The target was a putative nickel-responsive regulator from Archaea.

Target sequence: MLYCCQKRKLLVTVLNDTERFSVSINRSLLKRFDEAIRERKYKNRSKAIRDLIREFLIEREWEKAEGEVMGALTLLYDHETGNIIQRLLTIQHERFRNIISTMHIHLDEHNCMEVIAIKGLPHEVKEIAYSLISCRGVKHGKLVMTSLGKEIT

Starting minibinder sequence: GLSEEERRRLEFQLRVIEVMMRAVADRFSAVSRRMGGSPRGRRILRKLFEALNQLLEMAREVLRRLAQ

This is the structural model for those sequences.
Amino acid sequence: MLYCCQKRKLLVTVLNDTERFSVSINRSLLKRFDEAIRERKYKNRSKAIRDLIREFLIEREWEKAEGEVMGALTLLYDHETGNIIQRLLTIQHERFRNIISTMHIHLDEHNCMEVIAIKGLPHEVKEIAYSLISCRGVKHGKLVMTSLGKEIT
Amino acid sequence: GLSEEERRRLEFQLRVIEVMMRAVADRFSAVSRRMGGSPRGRRILRKLFEALNQLLEMAREVLRRLAQ
Repeated sequence: MLYCCQKRKLLVTVLNDTERFSVSINRSLLKRFDEAIRERKYKNRSKAIRDLIREFLIEREWEKAEGEVMGALTLLYDHETGNIIQRLLTIQHERFRNIISTMHIHLDEHNCMEVIAIKGLPHEVKEIAYSLISCRGVKHGKLVMTSLGKEIT
Repeated sequence: GLSEEERRRLEFQLRVIEVMMRAVADRFSAVSRRMGGSPRGRRILRKLFEALNQLLEMAREVLRRLAQ
């Protein structure tokens, strides 16, 4: 019985701790990956890999979703660029049933961030996000997909 | 207390707040990696932190109402 308690304690520790693993990977593919993560200023491979794993698992949840999901789109733009604000508002008004909430953040003189909560079927959320990201004047956009209630560490 | 409809609406509001917080936090992390040591980076991080605090205060109010 004491050994059973020790084994349960170890199993809990493994579930709450990090594990190390290794992979065999083509040298040129790894070189390209290392260059890409360096350009994105990742601290190290481990951080980049963990982020990729989280994104993969969330995308799988969305692929299996049978109902509406929710995501948040971040857009980065300069509010002084042409008619960008009017163009973004037009798209959001056309999709008002799917646009739940927006938050505007002035990051600095040339960088405004819009955070847009979007609800709908997975393909609808992605389509709306793409139409906004593709708007002329948007410097950067990223759809942050939420988990469907499952924990992802 | 709260009706079942009101409870569901408040719980939905919490999910909206959570997803927006995740998006702002993701941007915070990216700026911290790229610019965290510069004065411009620190100003941007302050703005993002203020946004997270606003979202947190919104979440606190929803939780207060759910606790009624």

All structures and binding outcomes described here are computed predictions, and none was checked by experiment.

The first mutant was D26→I/L48→Q. In the starting design, D26 on the binder's first helix formed a salt bridge with target K142, and L48 on its second helix lay against target L107 and M113. The pair was predicted to impair binding severely. The mutant had no reliable bound pose, so its contacts could not be read. It removed a charge pair and put a polar amide against a hydrophobic patch, and either could have contributed. The starting design remained the running best.

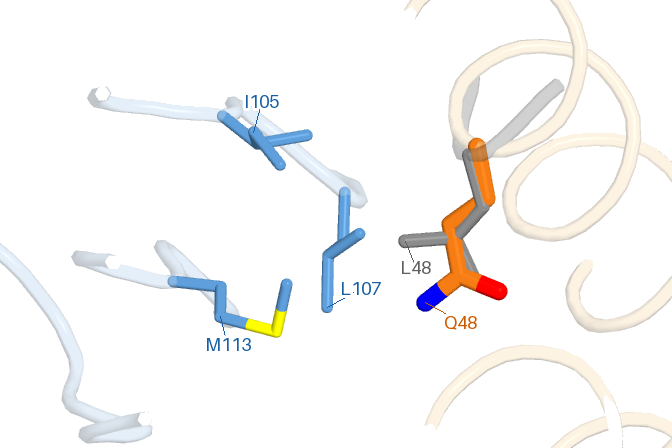
L48→Q laid onto the earlier design's pose beside target I105, L107 and M113, with the old side chain in gray, the new one in orange and target residues in blue. Here and below, any dashes link polar atoms that lie close in one sampled model; the discussion ignores those that don't recur across predictions.

F12→E/V24→L changed the first helix, where F12 rested on target M70 and I100 and V24 only grazed target I105, M113 and V115. The predicted interaction between the target and this variant suffered badly, and its placement was uncertain. Glutamate is a poor partner for methionine and isoleucine because shielding its charge from water is costly. That is a plausible cause, though the larger leucine at 24 may also have mattered.

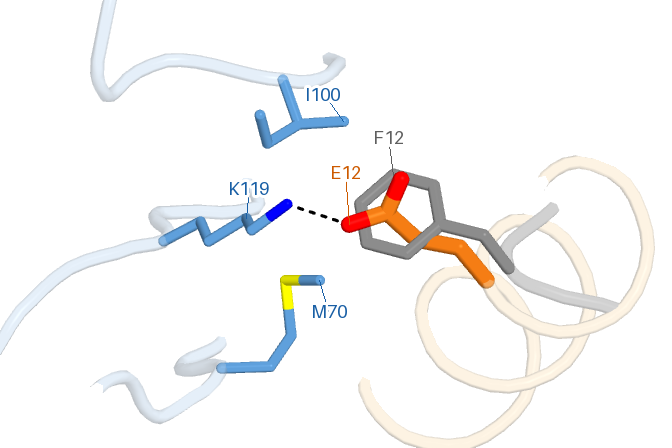
F12→E shown with target M70, I100 and K119.

In V19→N/L55→F, the binder gave up a valine seated on target M70, G71, A72 and T146, and a leucine that met target M103. When the pair was introduced into the running best, predicted binding declined sharply. No dependable pose emerged. Asparagine would bring unpaired hydrogen-bonding groups to a largely nonpolar site, while phenylalanine might be too bulky at 55. The two effects could not be separated.

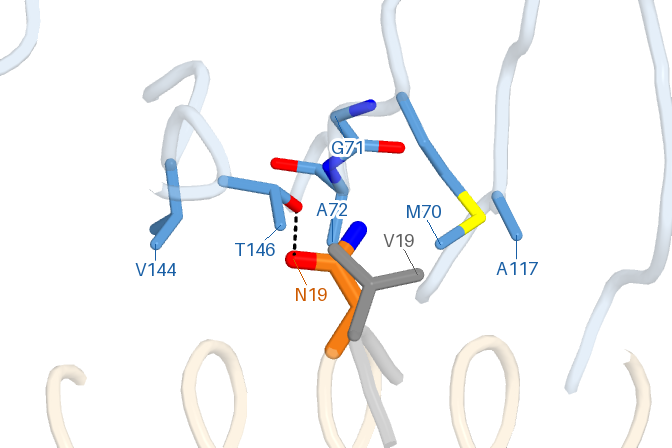
V19→N shown with target M70, G71, A72 and T146.

R33→V/A51→L replaced an arginine lying along target K41 and Y42 and a second-helix alanine tucked against target M103 and I105. With these changes in place, modelled binding was much weaker than for the running best, and the complex could not be trusted in detail. Alanine lets a helix approach a surface closely, so leucine may have pushed the two apart. Valine also lacks arginine's reach and is less suited to a helix.

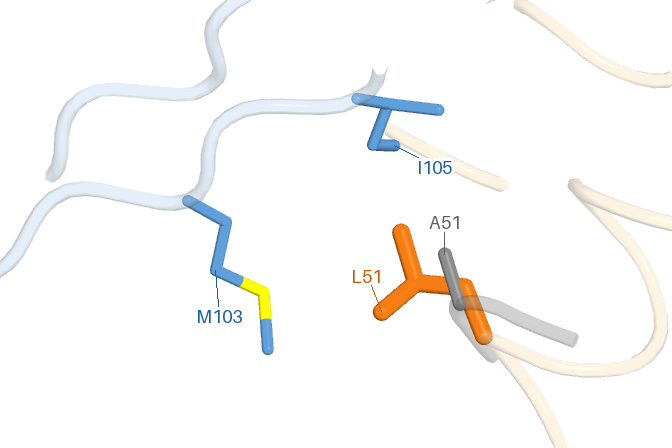
A51→L shown with target M103 and I105.

R15→Y/D26→Y put tyrosines in place of R15, which just brushed target M70, and D26, the partner of target K142. This was expected to impair binding, though by less than the preceding mutants. The bound arrangement was again uncertain. Losing the salt bridge or having to fit two large rings might explain the decline, but there were no contacts to decide between them.

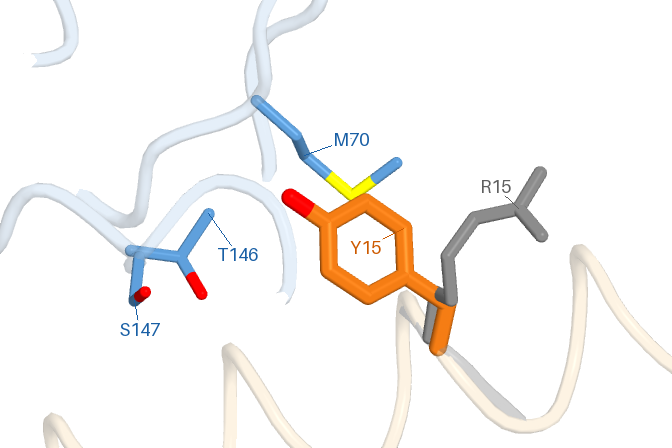
R15→Y laid onto the earlier design's pose near target M70, T146 and S147.

Q54→I was a single change to a second-helix glutamine that leaned on target M103. The predicted interaction with the target suffered greatly, and no convincing pose remained. Isoleucine might seem a natural neighbour for methionine, but it branches close to the backbone and has no polar tip. The position may need a flexible side chain that can lie along M103 while leaving its end in water.

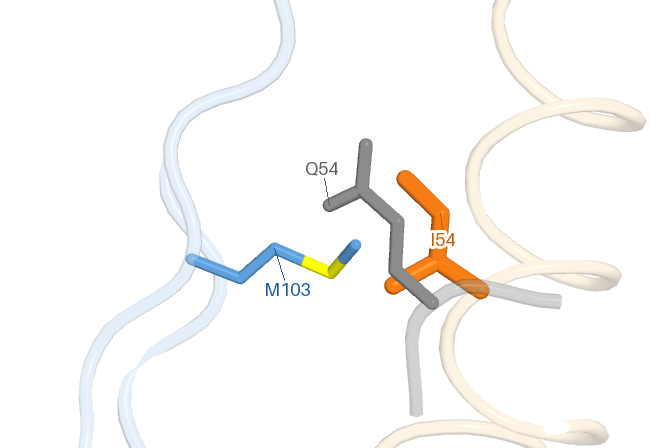
Q54→I shown with target M103.

R33→Q/R40→H/I44→G/L55→Y altered contacts on both helices. Binder R33 had touched target K41 and Y42, binder R40 had formed a salt bridge with target D108, and I44 and L55 had covered target L107 and M103, respectively. When these changes were introduced, predicted binding fell steeply, leaving no credible pose. Histidine is shorter than arginine and mostly neutral, glycine removes packing and loosens helices, and tyrosine adds bulk. No one change could be blamed.

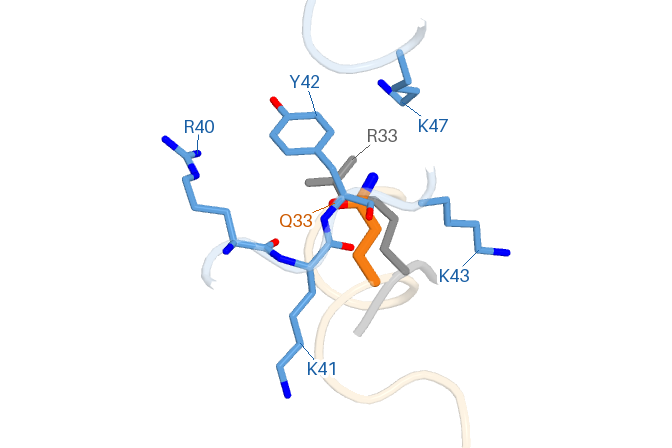
R33→Q shown with target R40, K41 and Y42.

M20→Y/D26→Q changed the partner of target K142 along with M20, which spread across target S101, T102, M103, V115 and A117 on the target's strands. With the pair in place, computed binding was far weaker than for the running best. The binder could not be placed with confidence. A rigid tyrosine ring may not follow a surface that methionine can bend to fit, and glutamine could not keep the charge pair.

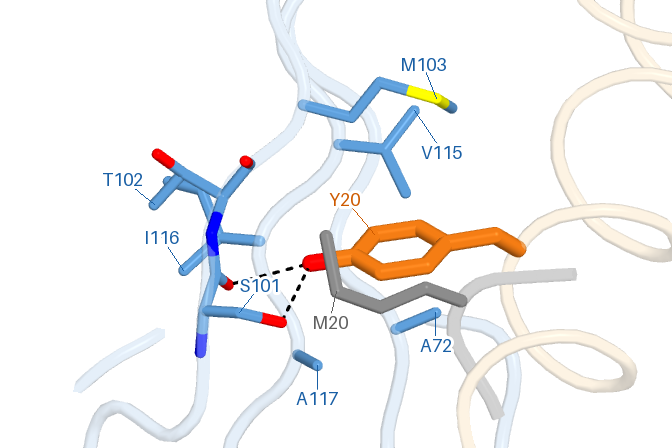
M20→Y shown with target S101, T102, M103, V115 and A117.

M20→V changed that same methionine alone, at its site between target S101, M103, V115 and their neighbours. It was predicted to impair binding severely, and gave no reliable pose. Valine is hydrophobic but short and branched, so it likely could not span the site. Together with the tyrosine mutant, this suggested that position 20 needs length and flexibility as well as nonpolar character.

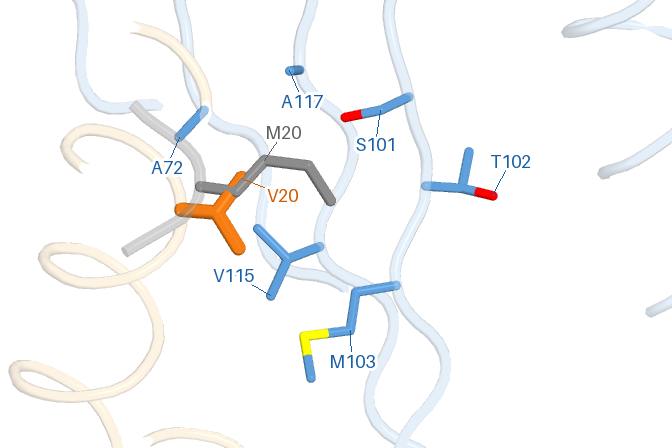
M20→V shown with target S101, M103, V115 and A117.

V19→E/A23→T replaced residues a helical turn apart, V19 over target M70, G71, A72 and T146, and A23 against target V144. The modelled interaction suffered heavily, and the binder's position was unresolved. Target glycine and alanine offer a close, flat surface with no countercharge for glutamate. Threonine could also have crowded the space that A23 occupied.

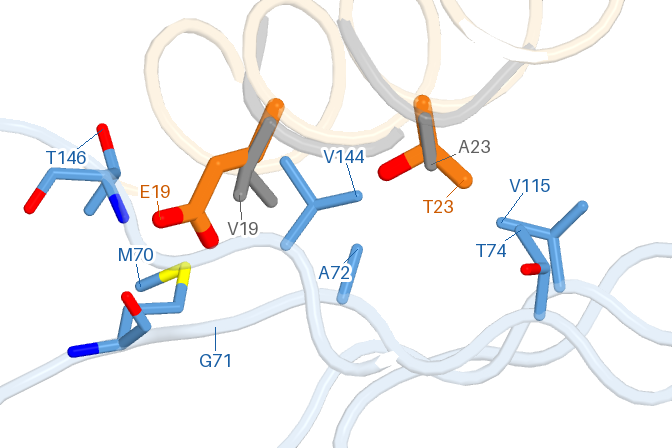
V19→E/A23→T laid onto the earlier design's pose over target M70, G71, A72, V144 and T146.

R22→K/L48→E combined a conservative swap at R22, which lightly touched target V144 and T146, with an acid in place of the leucine on target L107 and M113. When it was introduced into the running best, predicted binding dropped markedly, with no trustworthy pose. A charge on that hydrophobic patch seems the likelier cause, in keeping with the earlier mutant containing L48→Q, though neither tested position 48 alone.

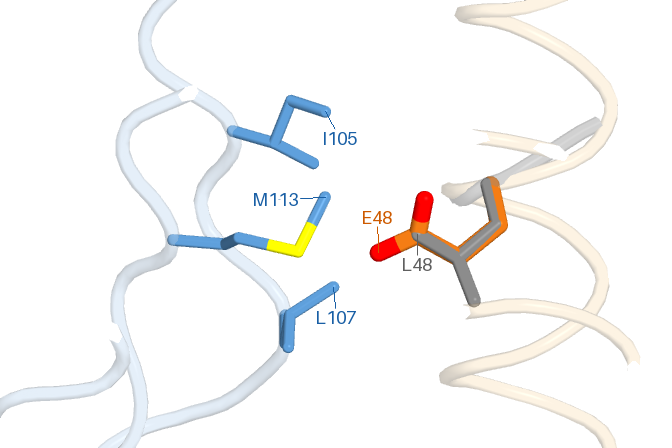
L48→E laid onto the earlier design's pose beside target I105, L107 and M113.

R15→K/V19→A/A23→V/A51→R involved R15 at the edge of target M70, V19 on the patch around target G71 and A72, A23 on target V144, and A51 on target M103 and I105. With these changes in place, binding was expected to be much weaker than for the running best. There was no firm pose to inspect. Shrinking residue 19 could have left a gap, while enlarging both alanines could have held the helices away from the target.

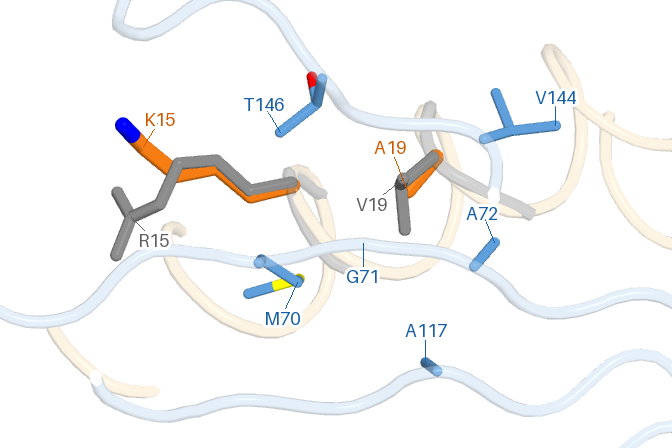
V19→A/R15→K laid onto the earlier design's pose near target M70, G71, A72 and T146.

F12→E/V19→I again removed the ring from target M70 and I100, this time while lengthening the valine over target G71 and A72 by one carbon. It was predicted to impair binding, though less than F12→E/V24→L, and its pose was uncertain too. The shared glutamate was the natural suspect, but the different accompanying changes left the effect of isoleucine at 19 unknown. The starting design was still the running best.

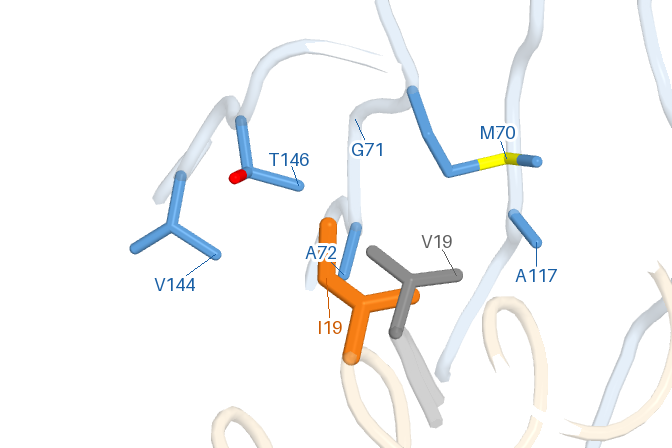
V19→I shown with target M70, G71, A72 and T146.

R34→E reversed the charge of a first-helix residue that made only glancing contact with target K41. The predicted interaction benefited greatly, and this mutant became the running best. E34 had no consistent contact with the target, and binder R33 now sat near the like-charged target R40, so direct contacts did not explain the gain. One possible reason is longer-range electrostatics, since an acid in place of a base would ease repulsion from target R40 and K41.

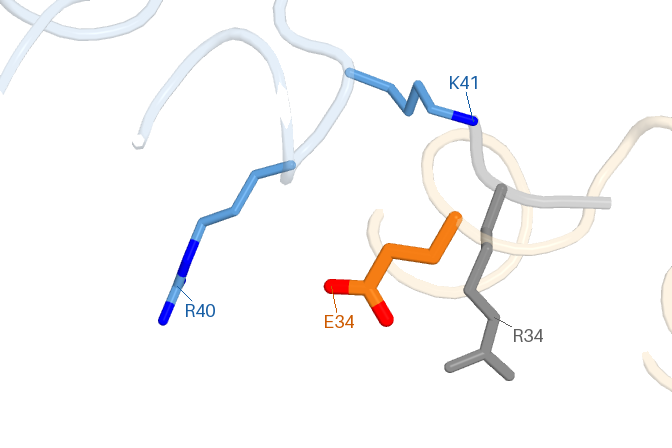
R34→E shown with target R40 and K41.

L48→S, made on the design carrying E34, shortened the leucine that covered target L107 and M113. When it was introduced, predicted binding declined. S48 only skimmed M113 and no longer reached L107. Binder R40 lost its salt bridge to target D108, hydrogen-bonded to target N111 and came near the positive target K139, while binder R43 took over the pairing with D108. These rearranged polar contacts apparently did not make up for the lost hydrophobic packing, and L48 was kept.

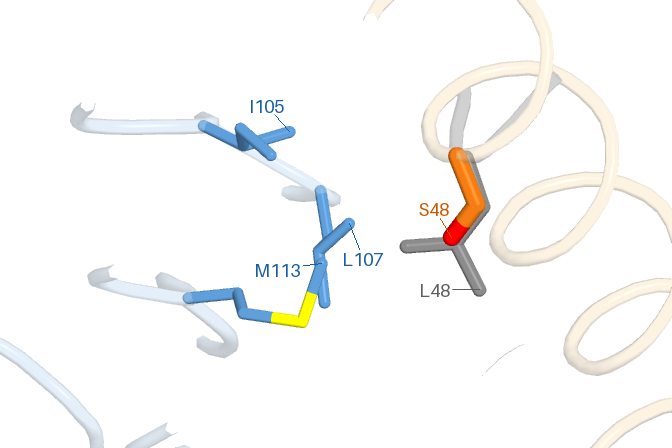
L48→S shown with target I105, L107 and M113.

R15→Q/V19→Y/R22→Y/L48→M came next. In the running best, R15 lay against target M70, V19 sat on target M70, G71, A72 and T146, R22 grazed T146, and L48 covered target L107 and M113. With the changes in place, modelled binding was far weaker than for the running best. M48 preserved the leucine's contacts and Y22 still grazed T146, but Q15 had no lasting contact. Y19 touched M70 and T146 without reaching G71 or A72, and binder A23 lost target V144. This suggested that the large ring at 19 propped the first helix off the strands, although it was not tested alone.

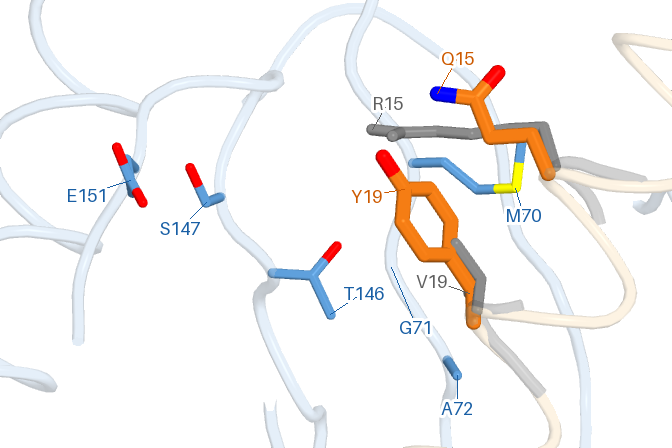
V19→Y/R15→Q shown with target M70, G71, A72 and T146.

R27→S/M58→R changed a first-helix arginine that rested on target M113 and a second-helix methionine with no regular target contact. The pair was predicted to improve binding, and it joined E34 in the running best. S27 still met M113, so that contact did not require a long side chain, and R58 just reached target S101. Removing a bulky charge beside M113 or bringing a polar group toward S101 could have helped, but these small contact differences did not settle which.

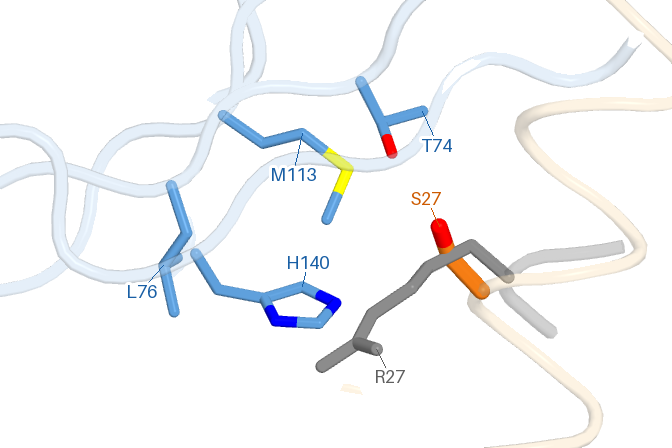
R27→S shown with target T74, L76, M113 and H140.

F12→I/V16→A/E18→N/F49→A was built on that design. F12 had been touching target M70, I100 and K119, and V16 target M70 and I100, while E18 and F49 had no stable contact with the target. The predicted interaction benefited, and all of these changes were carried forward. I12 kept I100 and K119, A16 kept both of the valine's partners, and N18 and A49 stayed out of contact. Binder R58 gained a hydrogen bond to target S101. Meanwhile binder D26 lost its salt bridge to target K142, I44 left target L107, and A51 left target M103. Smaller nonpolar side chains may have let the helices settle differently, but the gain could only be assigned to the set.

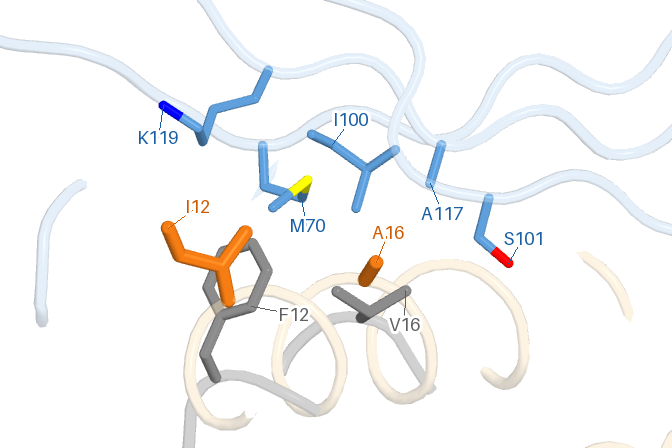
F12→I/V16→A shown with target M70, I100 and K119.

This mutant was the best design overall, with a confidently modelled interface and much stronger predicted binding than the start. It carried F12→I/V16→A/E18→N/R27→S/R34→E/F49→A/M58→R.

Final sequence: GLSEEERRRLEIQLRAINVMMRAVADSFSAVSREMGGSPRGRRILRKLAEALNQLLERAREVLRRLAQ

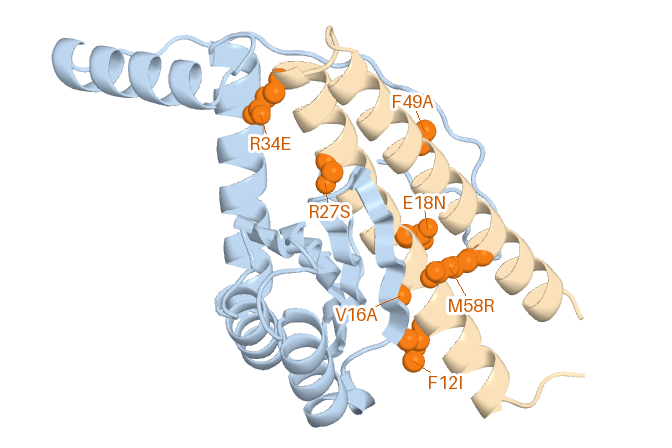
The whole final complex, with the target in pale blue, the binder in pale orange and the side chains that differ from the start as orange spheres.

Taken together, the predictions favored two helices lying close against the target's largely hydrophobic strands. On the first helix, binder M20 carried the broadest contact, across target S101, T102, M103, V115 and A117, and it appeared to need a long, flexible, nonpolar side chain. Compact hydrophobic residues suited its neighbours, with V19 on target M70, G71 and A72, and I12 and A16 around target I100. Serine was enough at binder position 27 beside target M113.

On the second helix, the predictions favored leucine at 48 over target L107 and M113 and glutamine at 54 along target M103. The best design also kept a small A51 against target I105, L55 against target M103 and K47 against target L107. Its polar contacts came from binder R40, paired with target D108, and binder R58, hydrogen-bonded to target S101 and the backbone of T102. The salt bridge from binder D26 was dispensable in that design. Near the basic target R40 and K41, glutamate at binder position 34 was strongly preferred to arginine.

The changes that the predictions most clearly disfavored, each tested alone, were valine at binder position 20, isoleucine at 54 and serine at 48. Combined changes also argued, less conclusively, against charged or polar residues at 12, 19 and 48, and against extra bulk at 19, 23, 51 and 55.